The target is a ParE-like toxin domain-containing protein from a Poribacteria bacterium.

Target sequence: MNNSQFEHIRNQKFITLLRKLPTHIQRRAAKQFQILQDHPLYPSLHFKKVSGLWSLRITDDYRALGYEENGTIIWFWIGKHDEYERRI

Starting nanobody, numbered sequentially along the chain: EVQLVESGGGLVQPGGSLRLSCAASDYLVRIDDAGWYRQAPGKGREFVAAIFGGGSTLYADSVKGRFTISRDNSKNTVYLQMNSLRAEDTAVYYCAATGESDPDTLYWGQGTQVTVSS

The predicted pose of the binder on its target:
């Protein structure tokens, strides 16, 4: 049984936003999502629910947001911290 | 150095129940986000459940509906109620938690053995 992880989906809106970001941010996002799959409490993730949305730290300057649906987190946004603060 | 102490492990038959507890040994460490991981012999450590400071919870698919994570902030303690136990739940269970004043440090317990066997 390999269902030891909370299920995560990155939707098309997220992918479109991600591809507009600098390459090093794209690589960091991939690493953070790899860590999240196995270790949701890993401190650098700052993974927690804020204002009804799940929040993930990519770097000091970048965040991702997701909403929960039937035991799955659907990640729909990634962007700079200033824009994140306006959304939460 | 161990700053979390697990208890409640043991031997149980399939279909049985156990309740694990996790408390900080240093009273100055107030648990914020917390969770449970487990490691079976010869396997990697895997996530089981988490409870966050705001009360939100998260479960691995393999335990959803059978395990319930909870907390008692007055006792600075986190619990894992394990029902309908199966042989594949056999593992060492580790508590992990952050402190309210130290969110970048993840504290770990030494683990408690849970064995599900006929």
């Amino acid at each position: 049984m390999n269902n030891s992880q909370f299920e995560h989906i990155r939707n098309q809106k997220f992918i479109t936003l991600l591809r507009k970001l600098p390459t090093h941010i794209q690589r960091r996002a991939a690493k953070q999502f790899q860590i999240l799959q196995d270790h949701p409490l890993y401190p650098s993730l700052h993974f927690k629910k804020v204002s009804g949305l799940w929040s993930l730290r990519i770097t000091d300057d970048y965040r991702a947001l997701g909403y929960e649906e039937n035991g799955t987190i659907i990640w729909f946004w990634i962007g700079k911290h200033d824009e994140y603060e306006r959304r939460i | 150095e161990v700053q979390l102490v697990e208890s409640g492990g043991g031997l149980v038959q399939p279909g049985g129940s156990l309740r694990l507890s996790c408390a900080a040994s240093d009273y100055l460490v107030r648990i914020d986000d917390a969770g449970w991981y487990r490691q079976a012999p010869g396997k990697g450590r895997e996530f089981v459940a988490a409870i966050f400071g705001g009360g939100s919870t998260l479960y691995a698919d393999s335990v959803k509906g059978r395990f319930t994570i909870s907390r008692d902030n007055s006792k600075n303690t986190v619990y894992l109620q394990m029902n309908s136990l199966r042989a594949e739940d056999t593992a060492v269970y580790y508590c992990a938690a952050t402190g309210e004043s130290d969110p970048d440090t993840l504290y770990w317990g030494q683990g408690t053995q849970v064995t599900v066997s006929s």

All structures and outcomes here are computed, with each change judged from a predicted interface rather than a measurement.

## Step 1

Problem: Binder D33 in CDR1 forms a salt bridge with target K48, while A34, Y59 and D104 only graze the target. What does D33N + A34L + Y59F + D104H do?

Solution: The variant is predicted to bind worse than the parent sequence. Binder D33 and D32 both lose their bridges to K48, and the new side chains add little contact, which may leave that loss uncompensated.

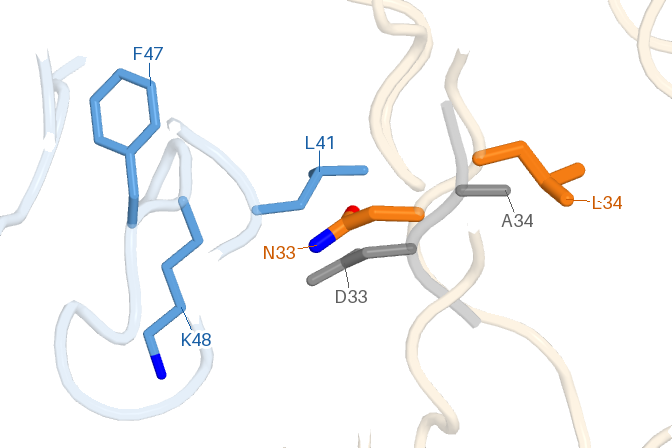
D33N and A34L near target L41, F47 and K48, with old side chains gray, new ones orange and target residues blue. These views use one predicted model apiece and draw its polar contacts as dashes; the description keeps to bonds found in a majority of the models.

## Step 2

Problem: Binder L58 in CDR2 rests against target F6, P40 and F47. In CDR3, P103 skims target P43 and L106 covers L41 and P43. How does L58F + P103D + L106N fare?

Solution: It scores far below the parent sequence, and the model cannot place it reliably. Making L106 polar while enlarging L58 may disturb two hydrophobic contacts at once.

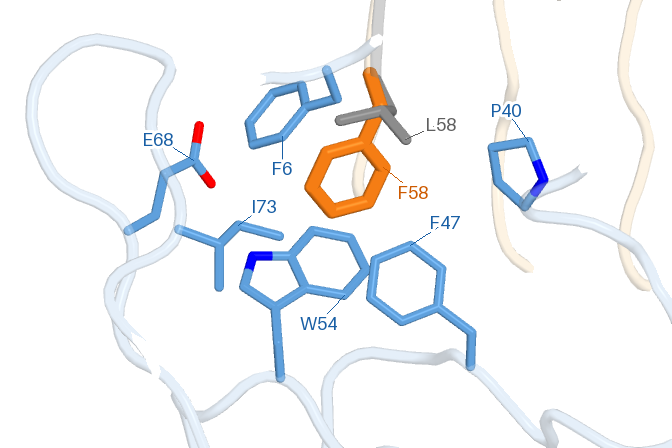
L58F overlaid on the parent pose, near target F6, P40 and F47.

## Step 3

Problem: Binder D33 pairs with target K48, S56 in CDR2 lies against K49 and W54, and Y59 brushes F6. Is there room for D33Y + S56W + Y59M?

Solution: A large loss is predicted, with no dependable pose. Two big rings replacing small side chains could crowd the interface.

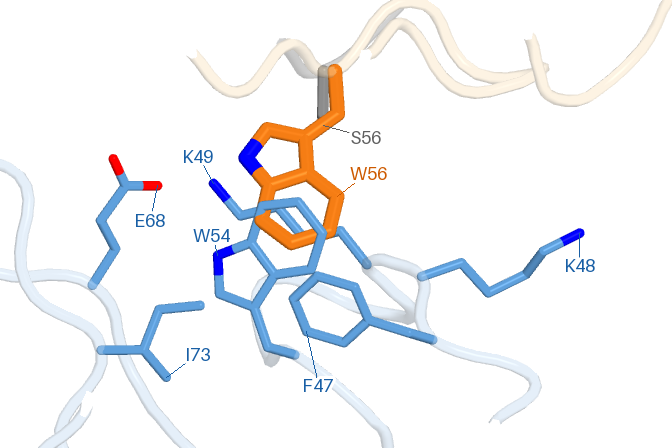
S56W overlaid on the parent pose, near target K49 and W54.

## Step 4

Problem: Binder D32 bridges to target K48, L58 sits on the F6, P40 and F47 patch, and A96 grazes L41. What follows from D32K + L58K + A96V?

Solution: The variant is predicted to bind far more weakly, and its position is uncertain. One lysine would probably face a like charge and the other a nonpolar surface.

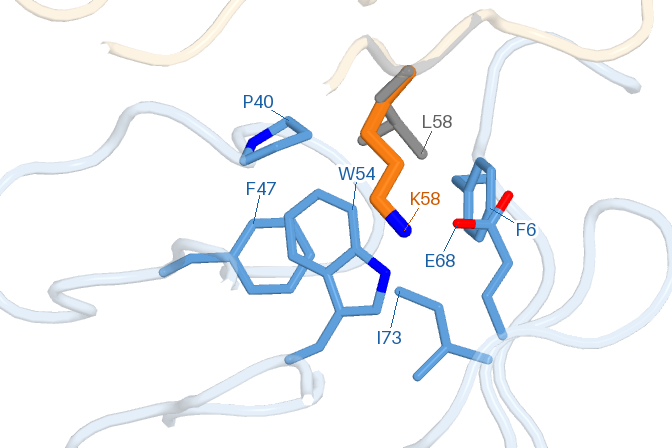
L58K overlaid on the parent pose, near target F6, P40 and F47.

## Step 5

Problem: Binder F52 in CDR2 contacts target F47, K48 and W54, while G35, Y59 and P103 touch the target lightly. What about G35A + F52Y + Y59R + P103L?

Solution: The set is predicted to be strongly deleterious. Without a trustworthy pose, the loss cannot be traced to any one change.

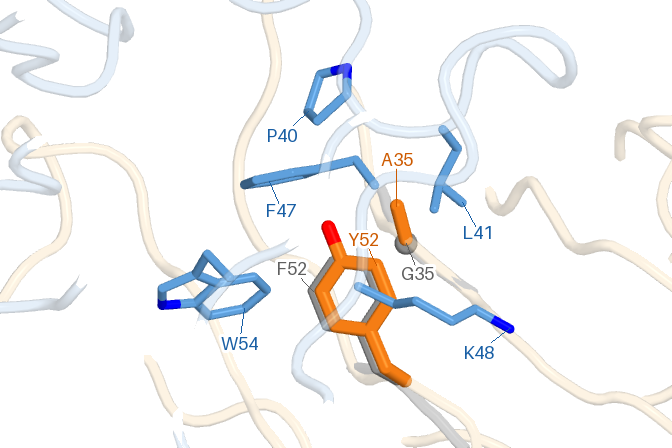
F52Y and G35A near target L41, F47, K48 and W54.

## Step 6

Problem: Binder D32 and D33 share target K48, A34 skims L41, and F52 meets F47, K48 and W54. How does D32Y + D33W + A34S + F52L compare?

Solution: It scores far below the parent sequence and finds no settled pose. Adding bulk to CDR1 while removing the F52 ring may spoil the fit.

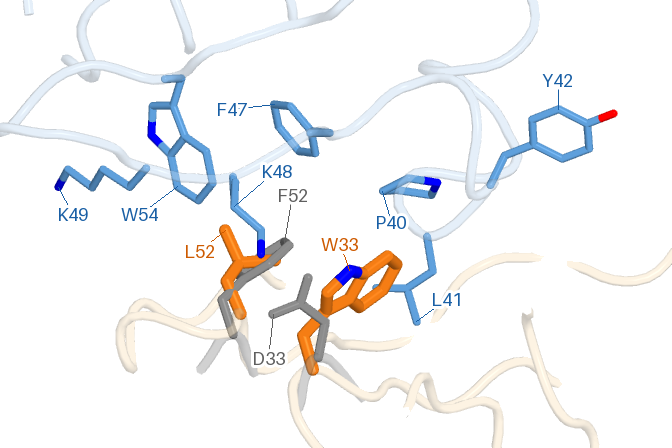
F52L and D33W overlaid on the parent pose, near target F47, K48 and W54.

## Step 7

Problem: Binder D33 holds its salt bridge to target K48, and S56 leans on K49 and W54. What does D33H + S56G do?

Solution: The pair is predicted to bind better and becomes the parent sequence. H33 and G56 make only faint contacts, while binder A50 now meets target L41. Both bridges to K48 disappear, as in step 1, so they are evidently dispensable. Glycine may let CDR2 settle more comfortably, but the contacts do not explain the gain.

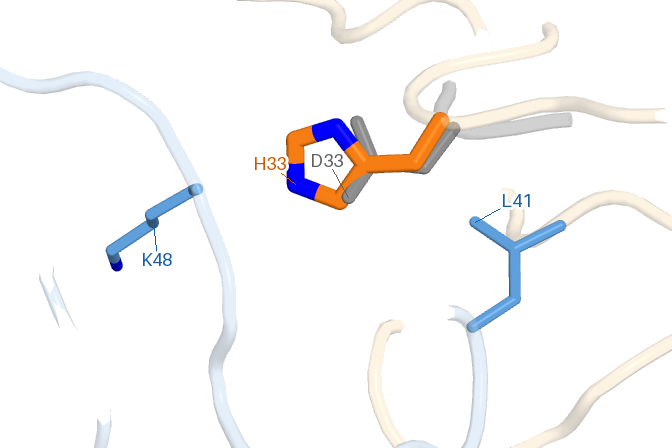
D33H near target L41 and K48.

## Step 8

Problem: Binder D32 now has no steady partner, A34 grazes target L41, and L58 covers F6, P40 and F47. What happens with D32Y + A34F + L58M?

Solution: This is a predicted gain, and all three changes are carried forward. The pose shifts. Y32 lies along target K48 and hydrogen-bonds to the K49 backbone, M58 reaches H8, Q37 and P40, and F34 still only brushes L41. Binder H33 takes up contact with L41 and bonds to the target F47 backbone, while Y37 and A50 loosen from L41.

A tyrosine ring suits a lysine's long hydrocarbon stem, and flexible methionine may suit the new pose. D32Y also appeared in step 6, so its value may depend on its neighbours.

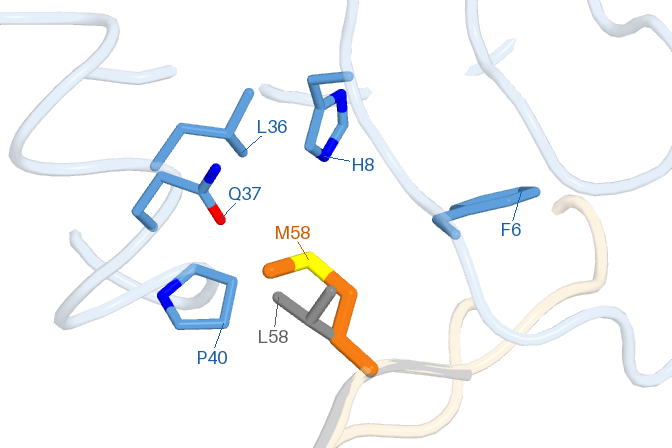
L58M, with the old binder overlaid on the new pose, near target H8, Q37 and P40.

## Step 9

Problem: Binder F52 now sits on target F6, P40 and F47. G56 skims the target's N-terminus, and A96 and A97 graze L41. How does F52I + G56S + A96K + A97H fare?

Solution: It is predicted to bind much worse, with no reliable placement. Losing the ring and putting large polar groups beside L41 could both contribute.

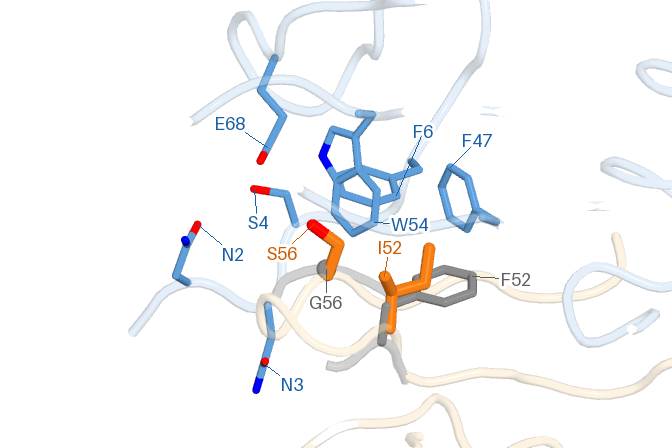
F52I and G56S overlaid on the parent pose, near target S4, F6 and F47.

## Step 10

Problem: Beside F52 and its hydrophobic patch, binder T57 touches target N3 and hydrogen-bonds to the backbone of S4 and F6. What does F52I + T57I do?

Solution: The pair scores below the parent sequence. I52 trades target P40 for W54, and I57 keeps only the backbone bond to F6. Binder Y59 and K64 gain bonds to target Q5, but K64 loses its salt bridge to E7. Isoleucine has threonine's branching without its hydroxyl, which may loosen the pairing with the target's N-terminal segment.

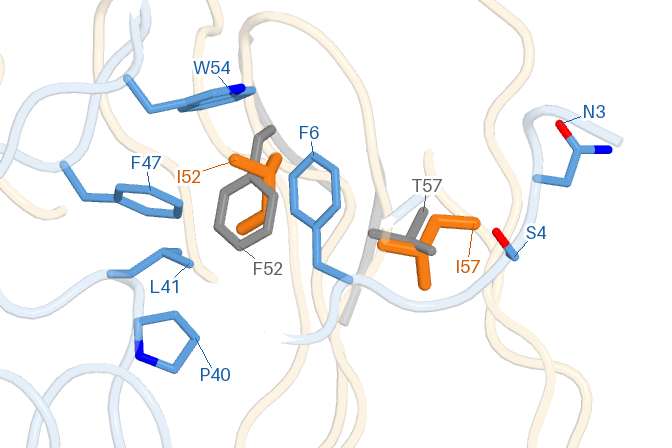
F52I and T57I near target S4, F6, P40 and F47.

## Step 11

Problem: Binder Y32 engages target K48 and K49, F52 and T57 flank F6, and G55 brushes F6 and W54. What comes of Y32D + F52H + G55Y + T57I?

Solution: A large loss is predicted, and the pose becomes uncertain. Altering three well-connected residues together probably removes too much support.

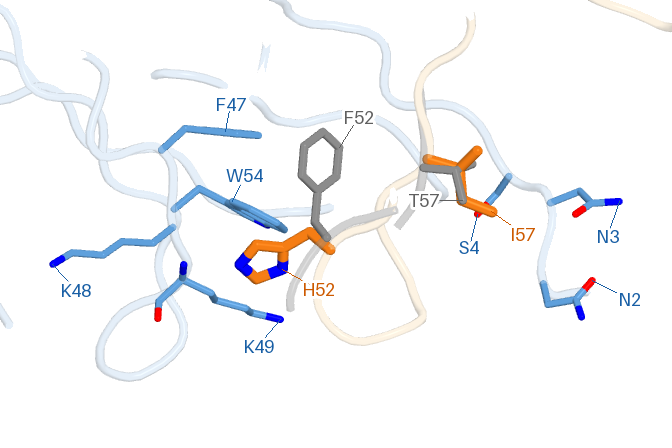
T57I and F52H near target S4, F47 and W54.

## Step 12

Problem: Binder G35 lies just within reach of target L41, and M58 contacts H8, Q37 and P40. How about G35M + M58E?

Solution: The variant is predicted to bind far more weakly and cannot be placed with confidence. Position 58 may dislike a charge, as in step 4, or position 35 may lack room, as in step 5.

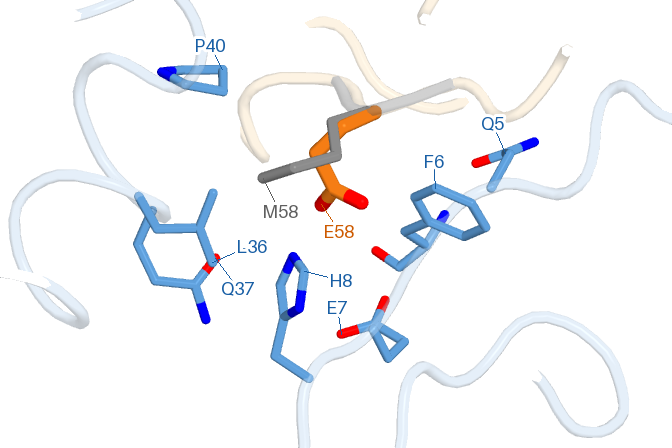
M58E overlaid on the parent pose, near target H8, Q37 and P40.

## Step 13

Problem: Binder L28 in CDR1 and G99 and T105 in CDR3 have no steady target contact, while P103 skims target P43. What does L28I + G99L + P103E + T105R do?

Solution: The set is predicted to be beneficial and becomes the parent sequence. E103 lies against target H46 and K48 and forms a salt bridge with K48. R105 grazes P43, while I28 and L99 stay clear. The new charge pair is the likeliest reason, though the four changes are not separated.

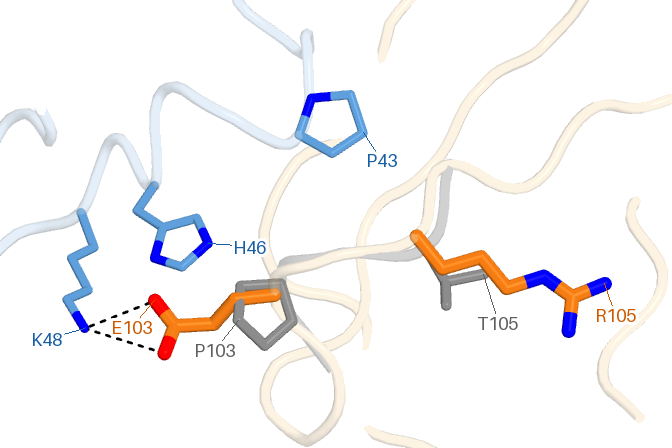
P103E and T105R near target P43, H46 and K48.

## Step 14

Problem: Binder F52 covers target F6, P40 and F47, G54 brushes K49, W54 and E68, and E103 pairs with K48. How does F52Y + G54F + E103P compare?

Solution: It scores far below the parent sequence. P103 gives up the salt bridge, Y52 loses target P40, and binder M58 and T98 release Q37 and L41. F54 gains contact with target K49, apparently too little to compensate.

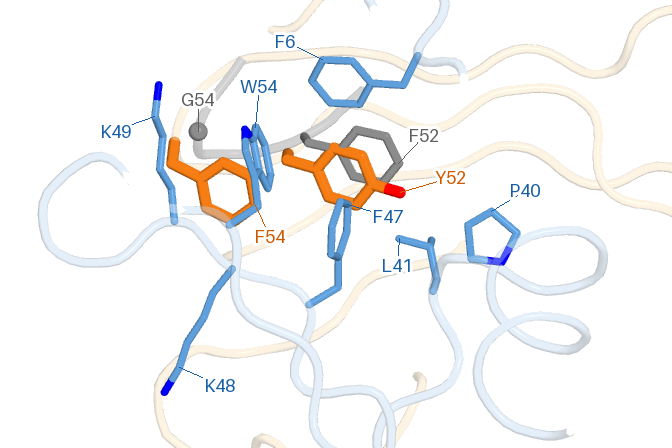
F52Y and G54F near target F6, P40, F47 and K49.

## Step 15

Problem: Binder F34 and A50 lightly touch target L41, with A50 also near P40. G55 skims F6 and W54, and R105 skims P43. What follows from F34L + A50V + G55A + R105G?

Solution: Much weaker binding is predicted. Yet V50 nestles against target P40 and L41, and binder Y37 regains L41, while L34 loses only a faint touch. The contacts do not explain this, and altered loop shape is one possibility.

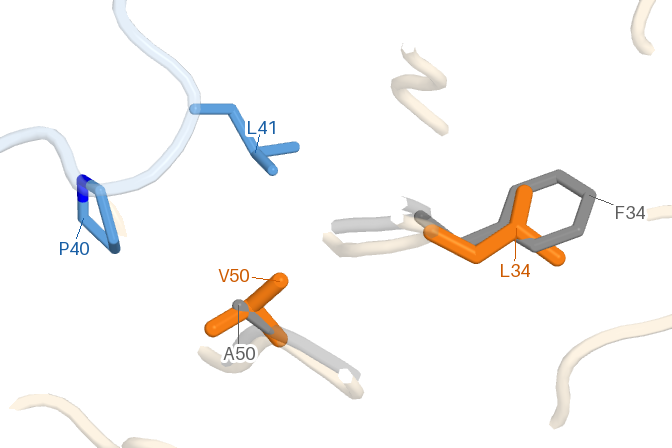
A50V and F34L near target P40 and L41.

## Step 16

Problem: Binder G56 grazes target S4 and F6, and A97 grazes L41. What does G56Q + A97L do?

Solution: The pair is predicted to be strongly deleterious. Q56 reaches target F6 and W54, and L97 has no steady contact. Meanwhile binder T57 loses its backbone pairing with S4, M58 leaves H8, and the K64 bridge to E7 breaks. A side chain at 56 may push CDR2 out of register.

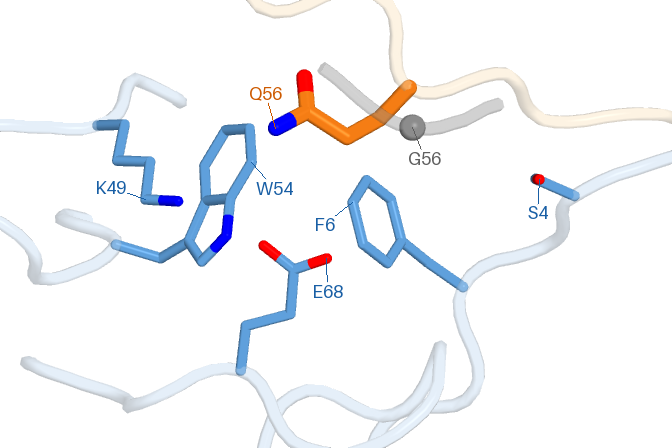
G56Q near target S4, F6 and W54.

## Step 17

Problem: Binder G54 and G55 both skim target W54, with K49, E68 and F6 nearby. Does CDR2 accommodate G54L + G55A?

Solution: The variant is predicted to bind far worse. Both residues now brush the target's N-terminus instead, and target L41 loses binder T98 while gaining Y37 and F52. The turn may need backbone angles that glycine adopts most easily.

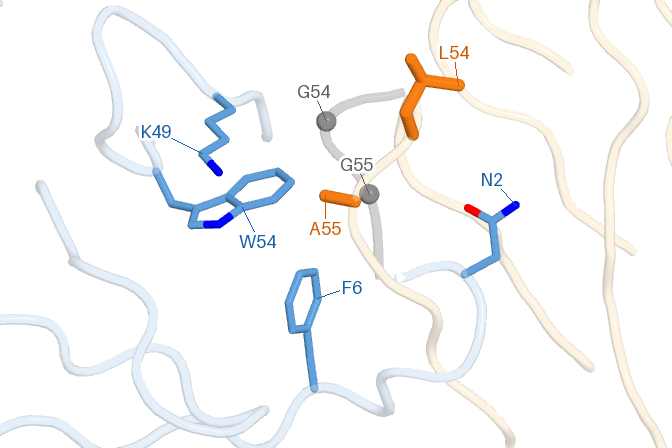
G55A and G54L near target N2, F6, K49 and W54.

## Step 18

Problem: Binder Y32 engages target K48 and K49, A50 grazes P40 and L41, F52 covers F6, P40 and F47, and D104 hydrogen-bonds to H46. What about Y32P + A50S + F52L + D104S?

Solution: The result is a large predicted loss. P32 loses contact, S104 drops the bond to H46, and L52 exchanges target P40 and F47 for W54. Binder H33 and T57 each lose a bond to the target backbone, suggesting that the disturbance spreads along the loops.

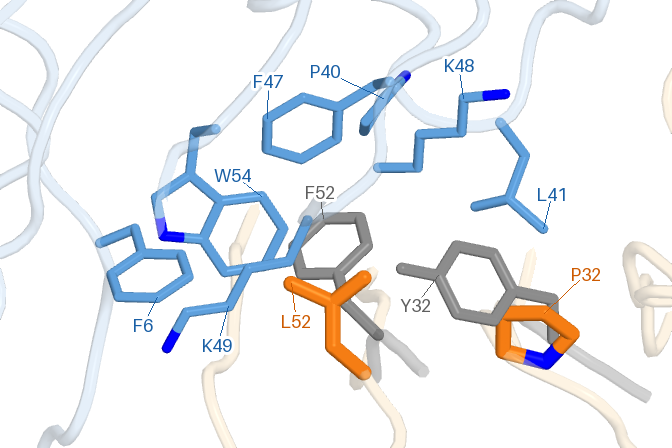
F52L and Y32P near target F6, F47, K48 and K49.

## Step 19

Problem: Binder H33 touches target L41 and bonds to the F47 backbone, and L106 covers L41 and P43. A50 and R105 graze the same area. How does H33Y + A50T + R105Y + L106F fare?

Solution: It scores far below the parent sequence, with no dependable pose. Several bulkier groups may overcrowd the surface around L41.

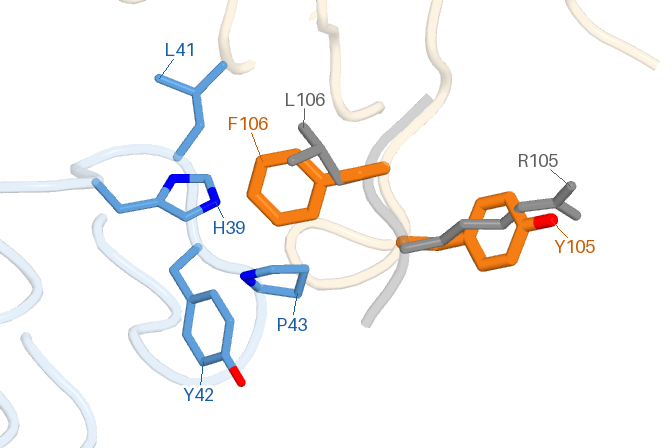
L106F and R105Y overlaid on the parent pose, near target L41 and P43.

## The resulting design

The best design combines the changes of steps 7, 8 and 13. It is predicted to bind far better than the start, with a confidently modelled interface.

Final sequence: EVQLVESGGGLVQPGGSLRLSCAASDYIVRIYHFGWYRQAPGKGREFVAAIFGGGGTMYADSVKGRFTISRDNSKNTVYLQMNSLRAEDTAVYYCAATLESDEDRLYWGQGTQVTVSS

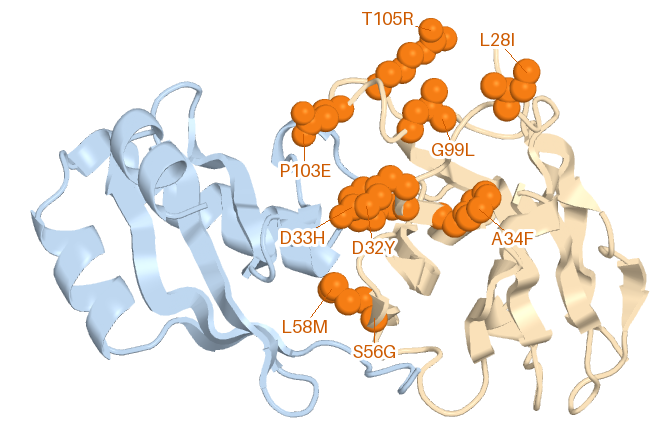
The final complex, with the target pale blue, the binder pale orange and changed side chains as orange spheres.

The predictions favor nonpolar cover for the target's central patch. Binder F52 meets F6, P40 and F47, flexible M58 spans H8, Q37 and P40, and L106 covers L41 and P43. From the framework, binder Y37 hydrogen-bonds to target H39, and binder F47 contacts D38 and P40.

Around that patch, they favor well-placed polar groups. Target K48 takes the ring of Y32 and the acid of E103, H46 takes D104, and E7 takes binder K64. The target backbone bonds to binder Y32, H33 and T57.

The changes to avoid are replacing F52, charging position 58, removing the T57 hydroxyl and adding side chains to the glycines at 54 to 56. Each comes with predicted losses, though always alongside other changes, so these are patterns rather than isolated effects.